# A nanobody against a Stage 0 sporulation protein A homolog

The target is a bacterial homolog of Stage 0 sporulation protein A, possibly a single domain of the full protein. The site spans a loop, a strand and nearby helices toward its C-terminal end.

Target sequence: MPKKKIMVIDDNKEFLEELQEMLNLTGYDTVVFSDGTSALKMVSKIKPDVILLDLKLGKKSGFHVASELKRFRKTANIPIIGMTGFYVEKEHAKRMNTVGVKTFLIKPFDSSEAIAKIKAVLKKKK

Starting nanobody: EVQLVESGGGVVQPGGSLRLSCVASRIDVSNRVMAWYRQTPGNQRDWLATIDFDDETIYADSVKGRFTVSRDNAKNTVYLQMNSLRPEDTALYYCRDKTRNYWGQGTLVTVSS

Here is the predicted structure of the unmutated complex.
Amino acid sequence: MPKKKIMVIDDNKEFLEELQEMLNLTGYDTVVFSDGTSALKMVSKIKPDVILLDLKLGKKSGFHVASELKRFRKTANIPIIGMTGFYVEKEHAKRMNTVGVKTFLIKPFDSSEAIAKIKAVLKKKK
Amino acid sequence: EVQLVESGGGVVQPGGSLRLSCVASRIDVSNRVMAWYRQTPGNQRDWLATIDFDDETIYADSVKGRFTVSRDNAKNTVYLQMNSLRPEDTALYYCRDKTRNYWGQGTLVTVSS
Repeated sequence: MPKKKIMVIDDNKEFLEELQEMLNLTGYDTVVFSDGTSALKMVSKIKPDVILLDLKLGKKSGFHVASELKRFRKTANIPIIGMTGFYVEKEHAKRMNTVGVKTFLIKPFDSSEAIAKIKAVLKKKK
Repeated sequence: EVQLVESGGGVVQPGGSLRLSCVASRIDVSNRVMAWYRQTPGNQRDWLATIDFDDETIYADSVKGRFTVSRDNAKNTVYLQMNSLRPEDTALYYCRDKTRNYWGQGTLVTVSS
């Protein structure tokens, strides 16, 4: 079976390296981007099965990336897991849900928690 | 001041069940991402389960199928139902508000024949 492909978008390069290594060791094919613009240019070519998206990519950059993904038919159905260090209350989650970010990982999170979230999201796909 | 108070720990035989409770004060659990962890002496706290705003749950592989996290917003309480307990489940169990990073004091579970 081909490996599931995970795209991670986060401006913290050390975090990206750690997360990529961990996800690859778990059996995923992981591609990382340190900015939303680069990720958006490549997403249709990469065709990831799941996107982990840092919501703090500058002001509203996570919102803009998610909104752009939802606008295009080829990418609108890719599940997005938000990653945030912000206090996440129900109203904030509700706003992000409108652009397709239905679930979150709150930083700092355990590697096992991230893996469990990815598995749960992949299980619900389709 | 925010408090998370765990209860329901105790001594149980292998194969038994326990239900842990985490009663919150000064926060509203319906607005929080809540989680359970456990810790054995000399080790870091291990993540076990998370419940989000929409009651979506995820579990560590070590407890999946045996443990169930749930929430009663009217009682401001989070639960961990633990079934098919094993000696290696012996630990201090913590409730955590991941949204604001508050921890409870822990409740001890001992699984011993």

Residues are numbered sequentially along each chain, not by an antibody scheme. All structures and outcomes here are computed predictions and may not reflect real binding. Each candidate is made from, and compared with, the best design so far.

## Tyr59Arg/Arg100Tyr

In the binder's CDR2, Tyr59 grazes target Ala116. In CDR3, Arg100 packs on target Tyr87 and forms a salt bridge with Glu89. With both mutations, predicted association is favored over the starting design, and the pair is kept. Arg59 remains peripheral, while Tyr100 packs on both loop residues and hydrogen-bonds to Glu89. The added packing may help, but this candidate cannot separate the two mutations.

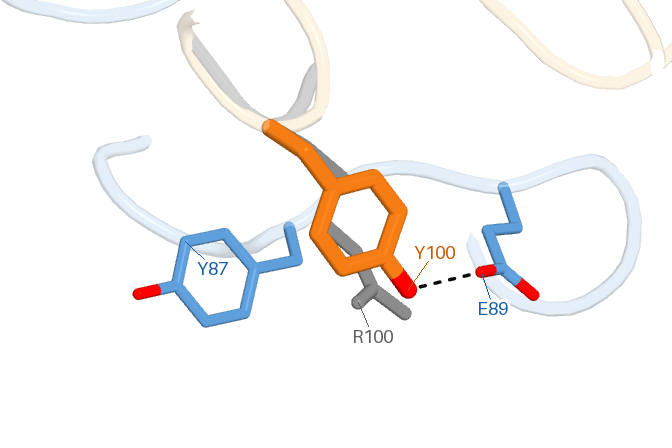
Arg100Tyr beside target Tyr87 and Glu89, with the old side chain gray, the new one orange and target residues blue. These views use one predicted model apiece and draw its polar contacts as dashes; the text follows the consensus of the predictions, so the two can differ.

## Ile58Phe

CDR2 residue Ile58 rests on Ala116 and Lys117 of a target helix. Were the binder to take on Ile58Phe, a large loss of binding would be expected. The ring shifts to Lys117 and Ala120, while binder Thr50 loses its hydrogen bond to target Glu113 and binder Thr99 its packing on target Tyr87. Phenylalanine is probably too bulky here.

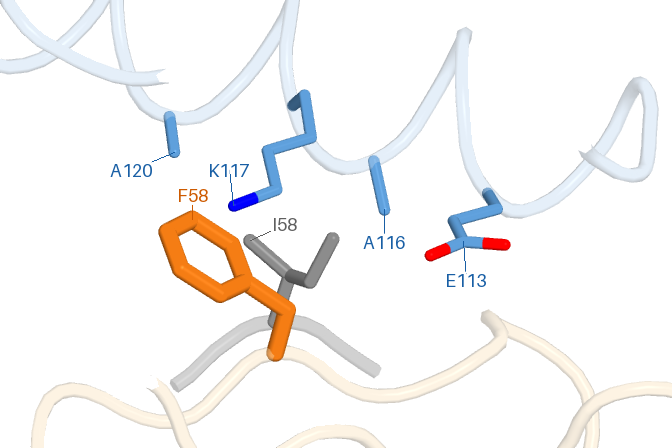
Ile58Phe with target Glu113, Ala116, Lys117 and Ala120.

## Asp54Phe

Asp54, also in CDR2, has no steady target contact. Once Asp54Phe is introduced, the modelled interaction strengthens, and the mutation is carried forward. Phe54 packs on target Ala93. Covering this nonpolar surface apparently outweighs the loss of a hydrogen bond from binder Thr99 to the backbone of target Val88.

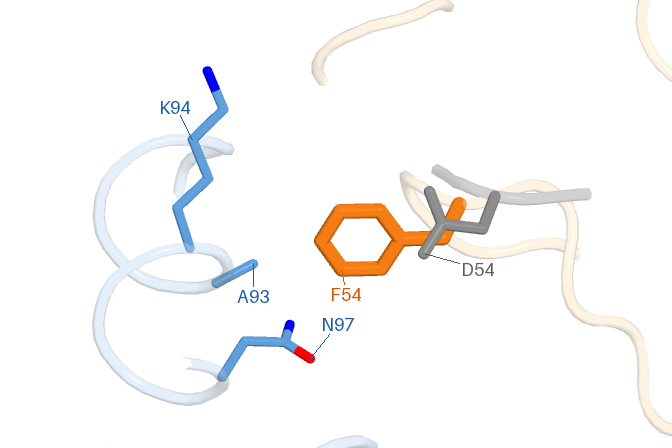
Asp54Phe with target Ala93, Lys94 and Asn97.

## Ser30Asp/Thr99Val

Ser30 in CDR1 brushes target Lys90. Thr99 in CDR3 packs on target Tyr87 and Val88 and shares a backbone hydrogen bond with Tyr87. For the binder carrying both mutations, predicted association is disfavored. Asp30 stays marginal, Val99 keeps only the Tyr87 packing, and binder Tyr100 stops packing on target Glu89. The missing hydroxyl may matter, though Asp30 could contribute.

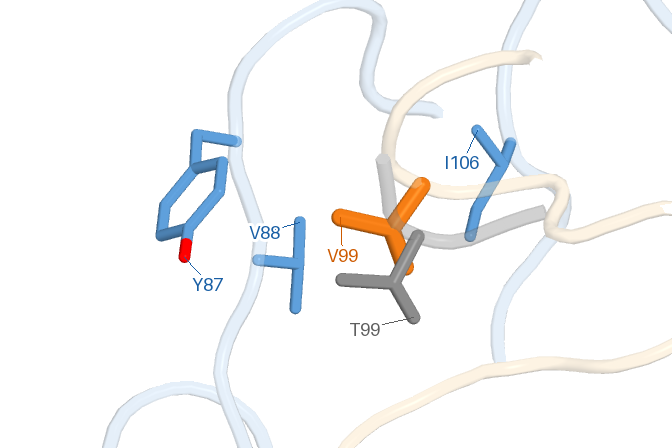
Thr99Val with target Tyr87, Val88 and Ile106.

## Ile58Leu

Binder Ile58 lies against target Ala116 and Lys117. Were it to become leucine, essentially no change in binding would be expected, so isoleucine stays. Leu58 keeps both contacts, although binder Thr50 loses its bond to target Glu113. An aliphatic side chain of this size seems sufficient.

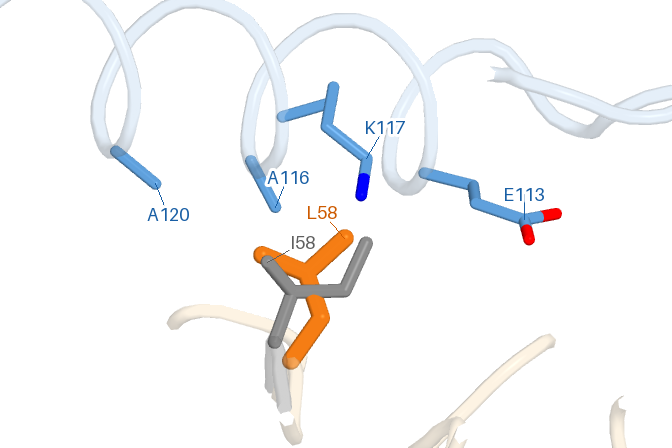
Ile58Leu with target Glu113, Ala116, Lys117 and Ala120.

## Phe54Ile

Binder Phe54 covers target Ala93. Once Phe54Ile is introduced, the predicted interaction weakens sharply. Ile54 makes no steady contact, suggesting that hydrophobicity is not enough without the ring's reach.

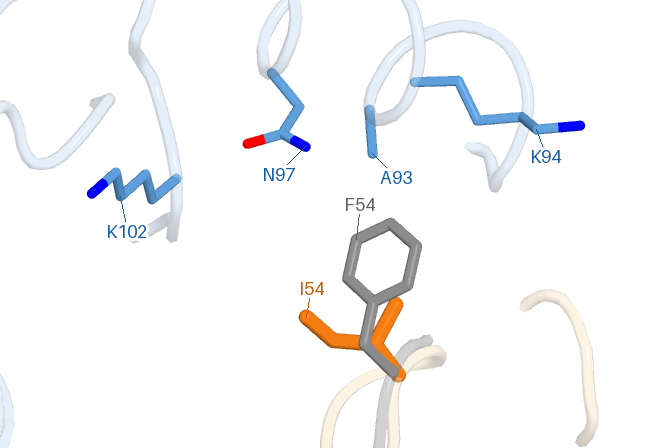
Phe54Ile with target Ala93, Lys94, Asn97 and Lys102.

## Arg59Ile/Asn101Ser

Binder Arg59 skims target Ala116, and Asn101 in CDR3 packs on target Phe86. With both mutations, modelled association is less favorable. Ile59 remains marginal, Ser101 has no steady contact, and binder Thr99 loses its backbone bond and packing with target Tyr87. Shortening residue 101 may loosen CDR3, but neither mutation is tested alone.

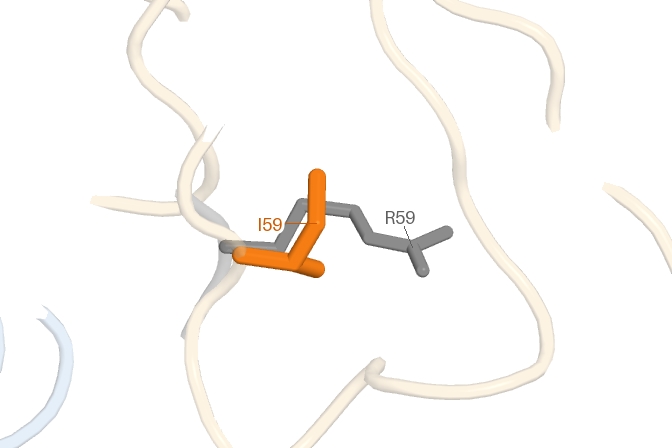
Arg59Ile, with no target residue close enough to be drawn.

## Lys98Leu/Thr99Met

In CDR3, Lys98 forms a salt bridge with target Glu113, while Thr99 holds target Tyr87 and Val88. Were the binder to take on both mutations, a severe loss of binding would be predicted. The candidate has no reliable placement on the target, so new contacts cannot be read. Either the lost charge or the bulkier residue 99 could be responsible.

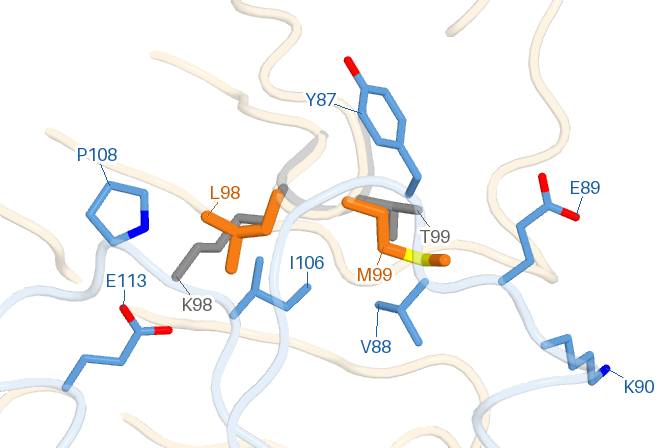
Lys98Leu/Thr99Met laid onto the earlier design's pose, with target Tyr87, Val88, Ile106 and Glu113.

## Ser30Ala

Binder Ser30 lies just within reach of target Lys90. Once Ser30Ala is introduced, the computed interaction persists about unaltered, and serine stays. Ala30 is equally peripheral, so this hydroxyl seems to contribute little.

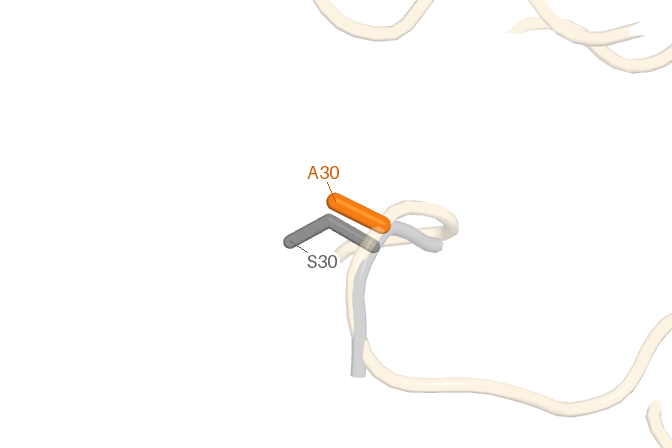
Ser30Ala, with no target residue close enough to be drawn.

## Phe53Val/Thr99Arg

Phe53 in CDR2 spreads over target Val88, Glu89, Lys90, Ala93 and Phe104, and binder Thr99 adjoins target Tyr87 and Val88. For the binder carrying both mutations, predicted association is disfavored. Val53 reaches only Lys90. Arg99 packs on and hydrogen-bonds to Tyr87, but the backbone pairing is gone. Binder Asn31 gains packing on target Glu89, while binder Tyr100 and Asn101 lose their hold on target Glu89 and Phe86, respectively. Both mutations plausibly cost something.

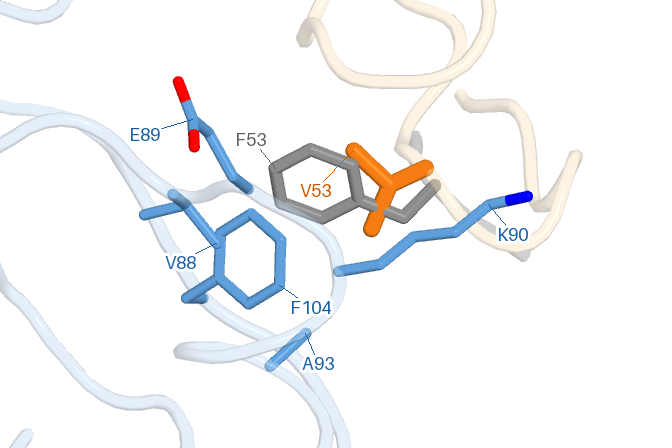
Phe53Val with target Val88, Glu89, Lys90, Ala93 and Phe104.

## Lys98Leu

Binder Lys98, the partner of target Glu113, now changes alone. Were it to become leucine, a large loss of binding would be expected. No dependable complex emerges. This mutation therefore suffices without Thr99Met, probably because it removes the salt bridge.

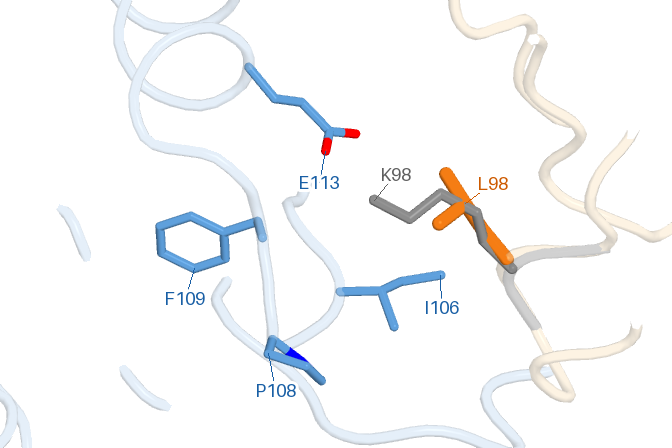
Lys98Leu laid onto the earlier design's pose, with target Ile106, Pro108, Phe109 and Glu113.

## Thr99Gln

Binder Thr99 packs on target Tyr87 and Val88, its backbone paired with that of Tyr87. Once Thr99Gln is introduced, the modelled interaction weakens. Gln99 packs on Tyr87 and bonds to the Val88 backbone, but the backbone pairing disappears. Binder Phe53 and Tyr100 each lose a contact with target Glu89, and binder Trp47 its backbone hydrogen bond with target Asp110. The longer side chain may push the partners out of alignment.

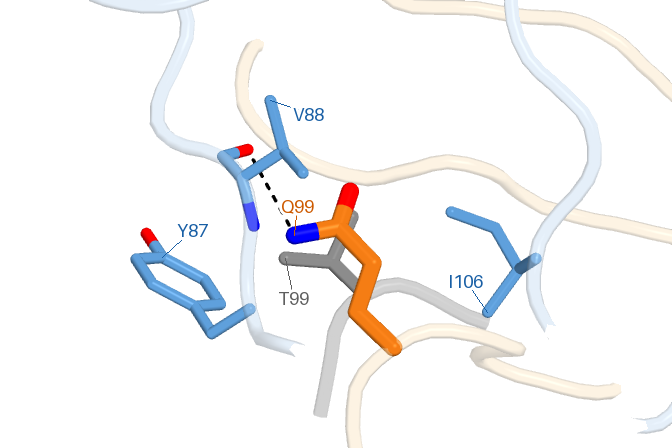
Thr99Gln with target Tyr87, Val88 and Ile106.

## Asn31Tyr/Phe53Asp

Asn31 in CDR1 grazes target Lys90, while binder Phe53 covers the patch around target Val88 and Phe104. With both mutations, predicted association is strongly disfavored, and the binding mode becomes uncertain. A carboxylate likely suits this partly nonpolar patch near Glu89 poorly, though Tyr31 may also interfere.

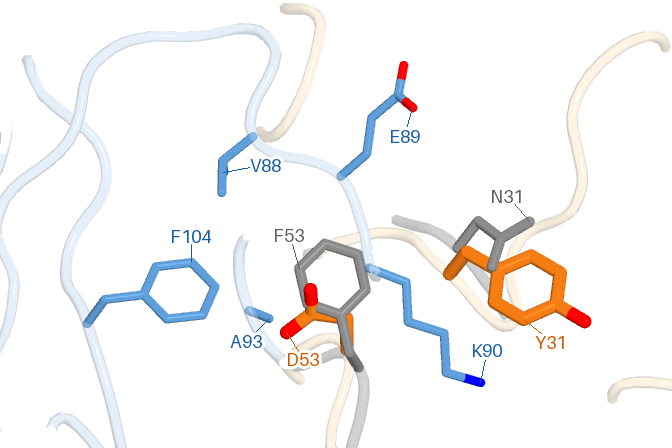
Asn31Tyr/Phe53Asp laid onto the earlier design's pose, with target Val88, Glu89, Lys90, Ala93 and Phe104.

## Lys98Glu

Binder Lys98 offers a positive charge to target Glu113. Were the binder to take on Lys98Glu, a major loss of binding would be predicted. No trustworthy placement results. The salt bridge can no longer form, and the two carboxylates would presumably repel each other.

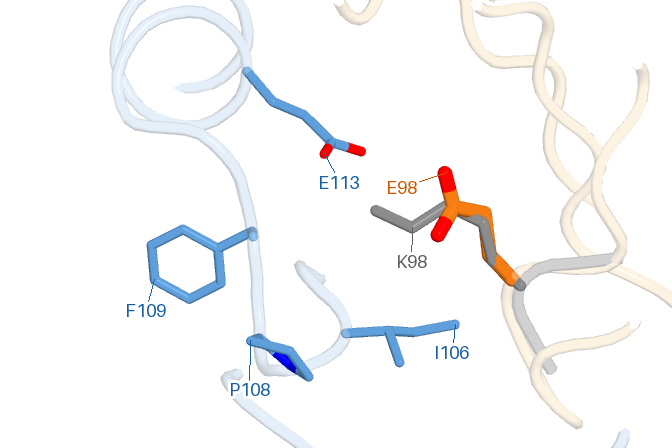
Lys98Glu laid onto the earlier design's pose, with target Ile106, Pro108, Phe109 and Glu113.

## Lys98Val

Here a short, branched residue replaces the binder lysine that pairs with target Glu113. Once Lys98Val is introduced, the computed interaction weakens greatly, again without a reliable complex. Leucine, glutamate and valine all lack the positive charge, the likeliest common cause.

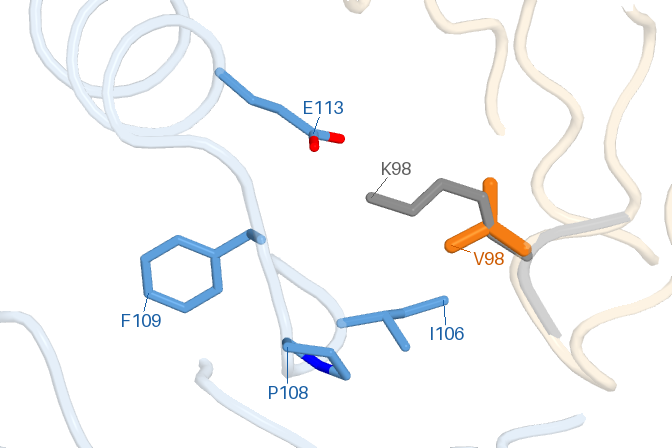
Lys98Val laid onto the earlier design's pose, with target Ile106, Pro108, Phe109 and Glu113.

## Thr99Ser

Binder Thr99 sits against target Tyr87 and Val88. For the binder carrying Thr99Ser, predicted association is favored, and this becomes the best design so far. Ser99 gives up packing on Tyr87 but keeps the backbone pairing and Val88 packing, and adds a hydrogen bond to the Val88 backbone. Binder Asn31 now packs on and hydrogen-bonds to target Glu89. Dropping the methyl group may let the hydroxyl settle closer to the target loop.

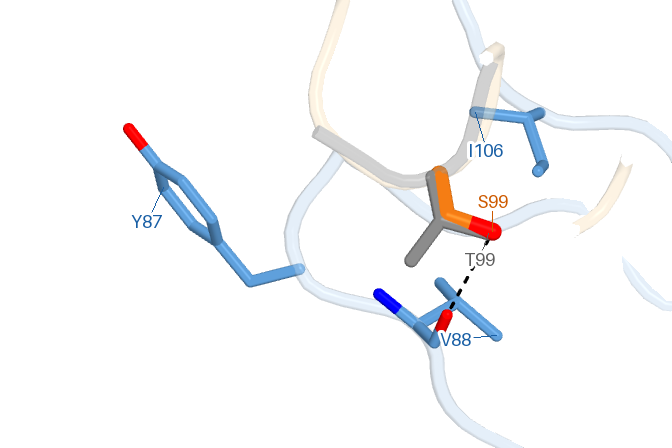
Thr99Ser with target Tyr87, Val88 and Ile106.

## Ser99Ala

Binder Ser99 hydrogen-bonds to the backbone at target Tyr87 and Val88. Were it to become alanine, a large loss of binding would be expected. Ala99 only brushes target Tyr87, Val88 and Ile106. Binder Asn31 releases target Glu89, and binder Trp47 loses its bond with target Asp110. Small size evidently needs the hydroxyl as well.

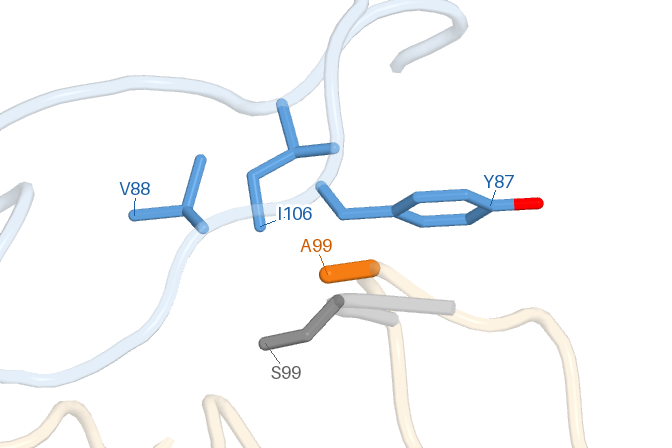
Ser99Ala with target Tyr87, Val88 and Ile106.

## Tyr100Arg

Binder Tyr100 packs on target Tyr87 and Glu89 and hydrogen-bonds to the latter. Once the original arginine is restored, the modelled interaction weakens. Arg100 packs on Tyr87 and regains its salt bridge, but binder Asn31 loses its contacts with target Glu89 and the Lys90 backbone. The tyrosine ring may hold Glu89 in place better than a flexible, charged side chain does.

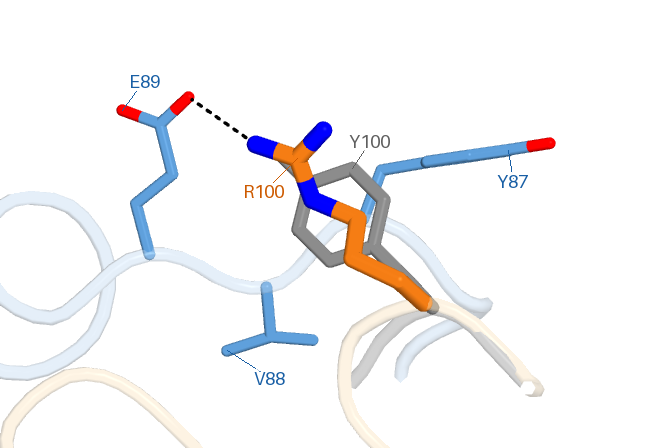
Tyr100Arg with target Tyr87, Val88 and Glu89.

## Tyr100Pro

Binder Tyr100 spans target Tyr87 and Glu89. With Tyr100Pro, predicted association is strongly disfavored. Pro100 retains only the Tyr87 packing, and binder Asn31 again loses target Glu89 and Lys90. Proline offers Glu89 no hydrogen-bond donor and may also distort CDR3.

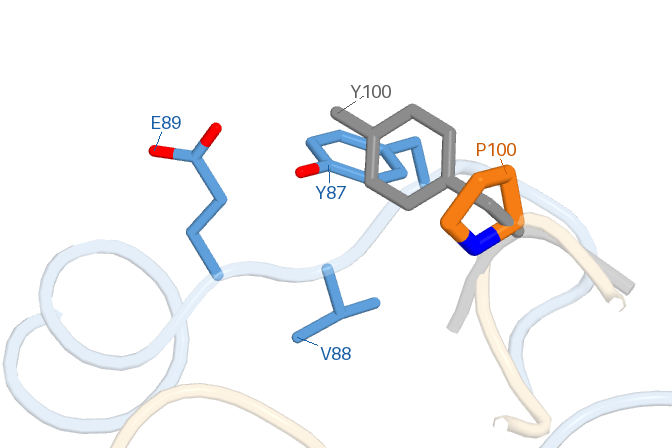
Tyr100Pro with target Tyr87, Val88 and Glu89.

## What this target wants from a binder

The best design overall carries Asp54Phe/Tyr59Arg/Thr99Ser/Arg100Tyr. It has a confidently modelled interface and is predicted to bind far better than the starting nanobody.

Final nanobody: EVQLVESGGGVVQPGGSLRLSCVASRIDVSNRVMAWYRQTPGNQRDWLATIDFFDETIRADSVKGRFTVSRDNAKNTVYLQMNSLRPEDTALYYCRDKSYNYWGQGTLVTVSS

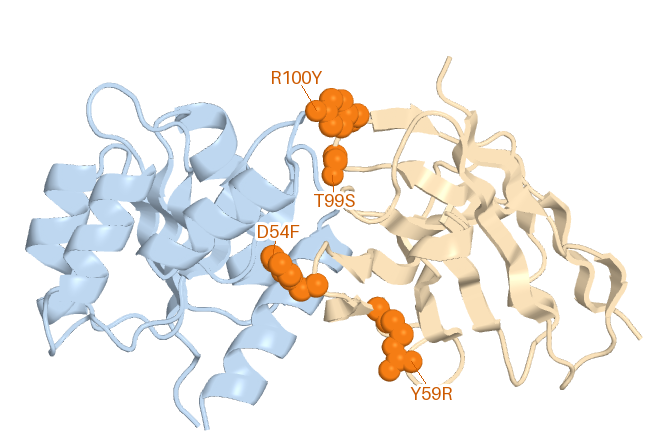
The final complex, with the target pale blue, the binder pale orange and side chains that differ from the start as orange spheres.

In CDR3, the predictions favor lysine at 98 to pair with target Glu113, a small hydroxyl at 99 for the backbone of the target loop, and tyrosine at 100 across target Tyr87 and Glu89. In CDR2, they favor phenylalanine at 54 over target Ala93 and a medium aliphatic residue at 58 against the target helix. Binder Phe53, Asn31 and Asn101 also look worth keeping, although each was changed only alongside another mutation.

Binder Val33, Trp47 and Thr50 make supporting contacts, and binder Glu56 and Asp61 form salt bridges with target Lys124 and Lys119, but none of these was varied. Binder positions 30 and 59 remain at the margin.

The predictions argue against removing the positive charge at 98, lengthening residue 99 or removing its hydroxyl, and placing isoleucine at 54, phenylalanine at 58, or arginine or proline at 100.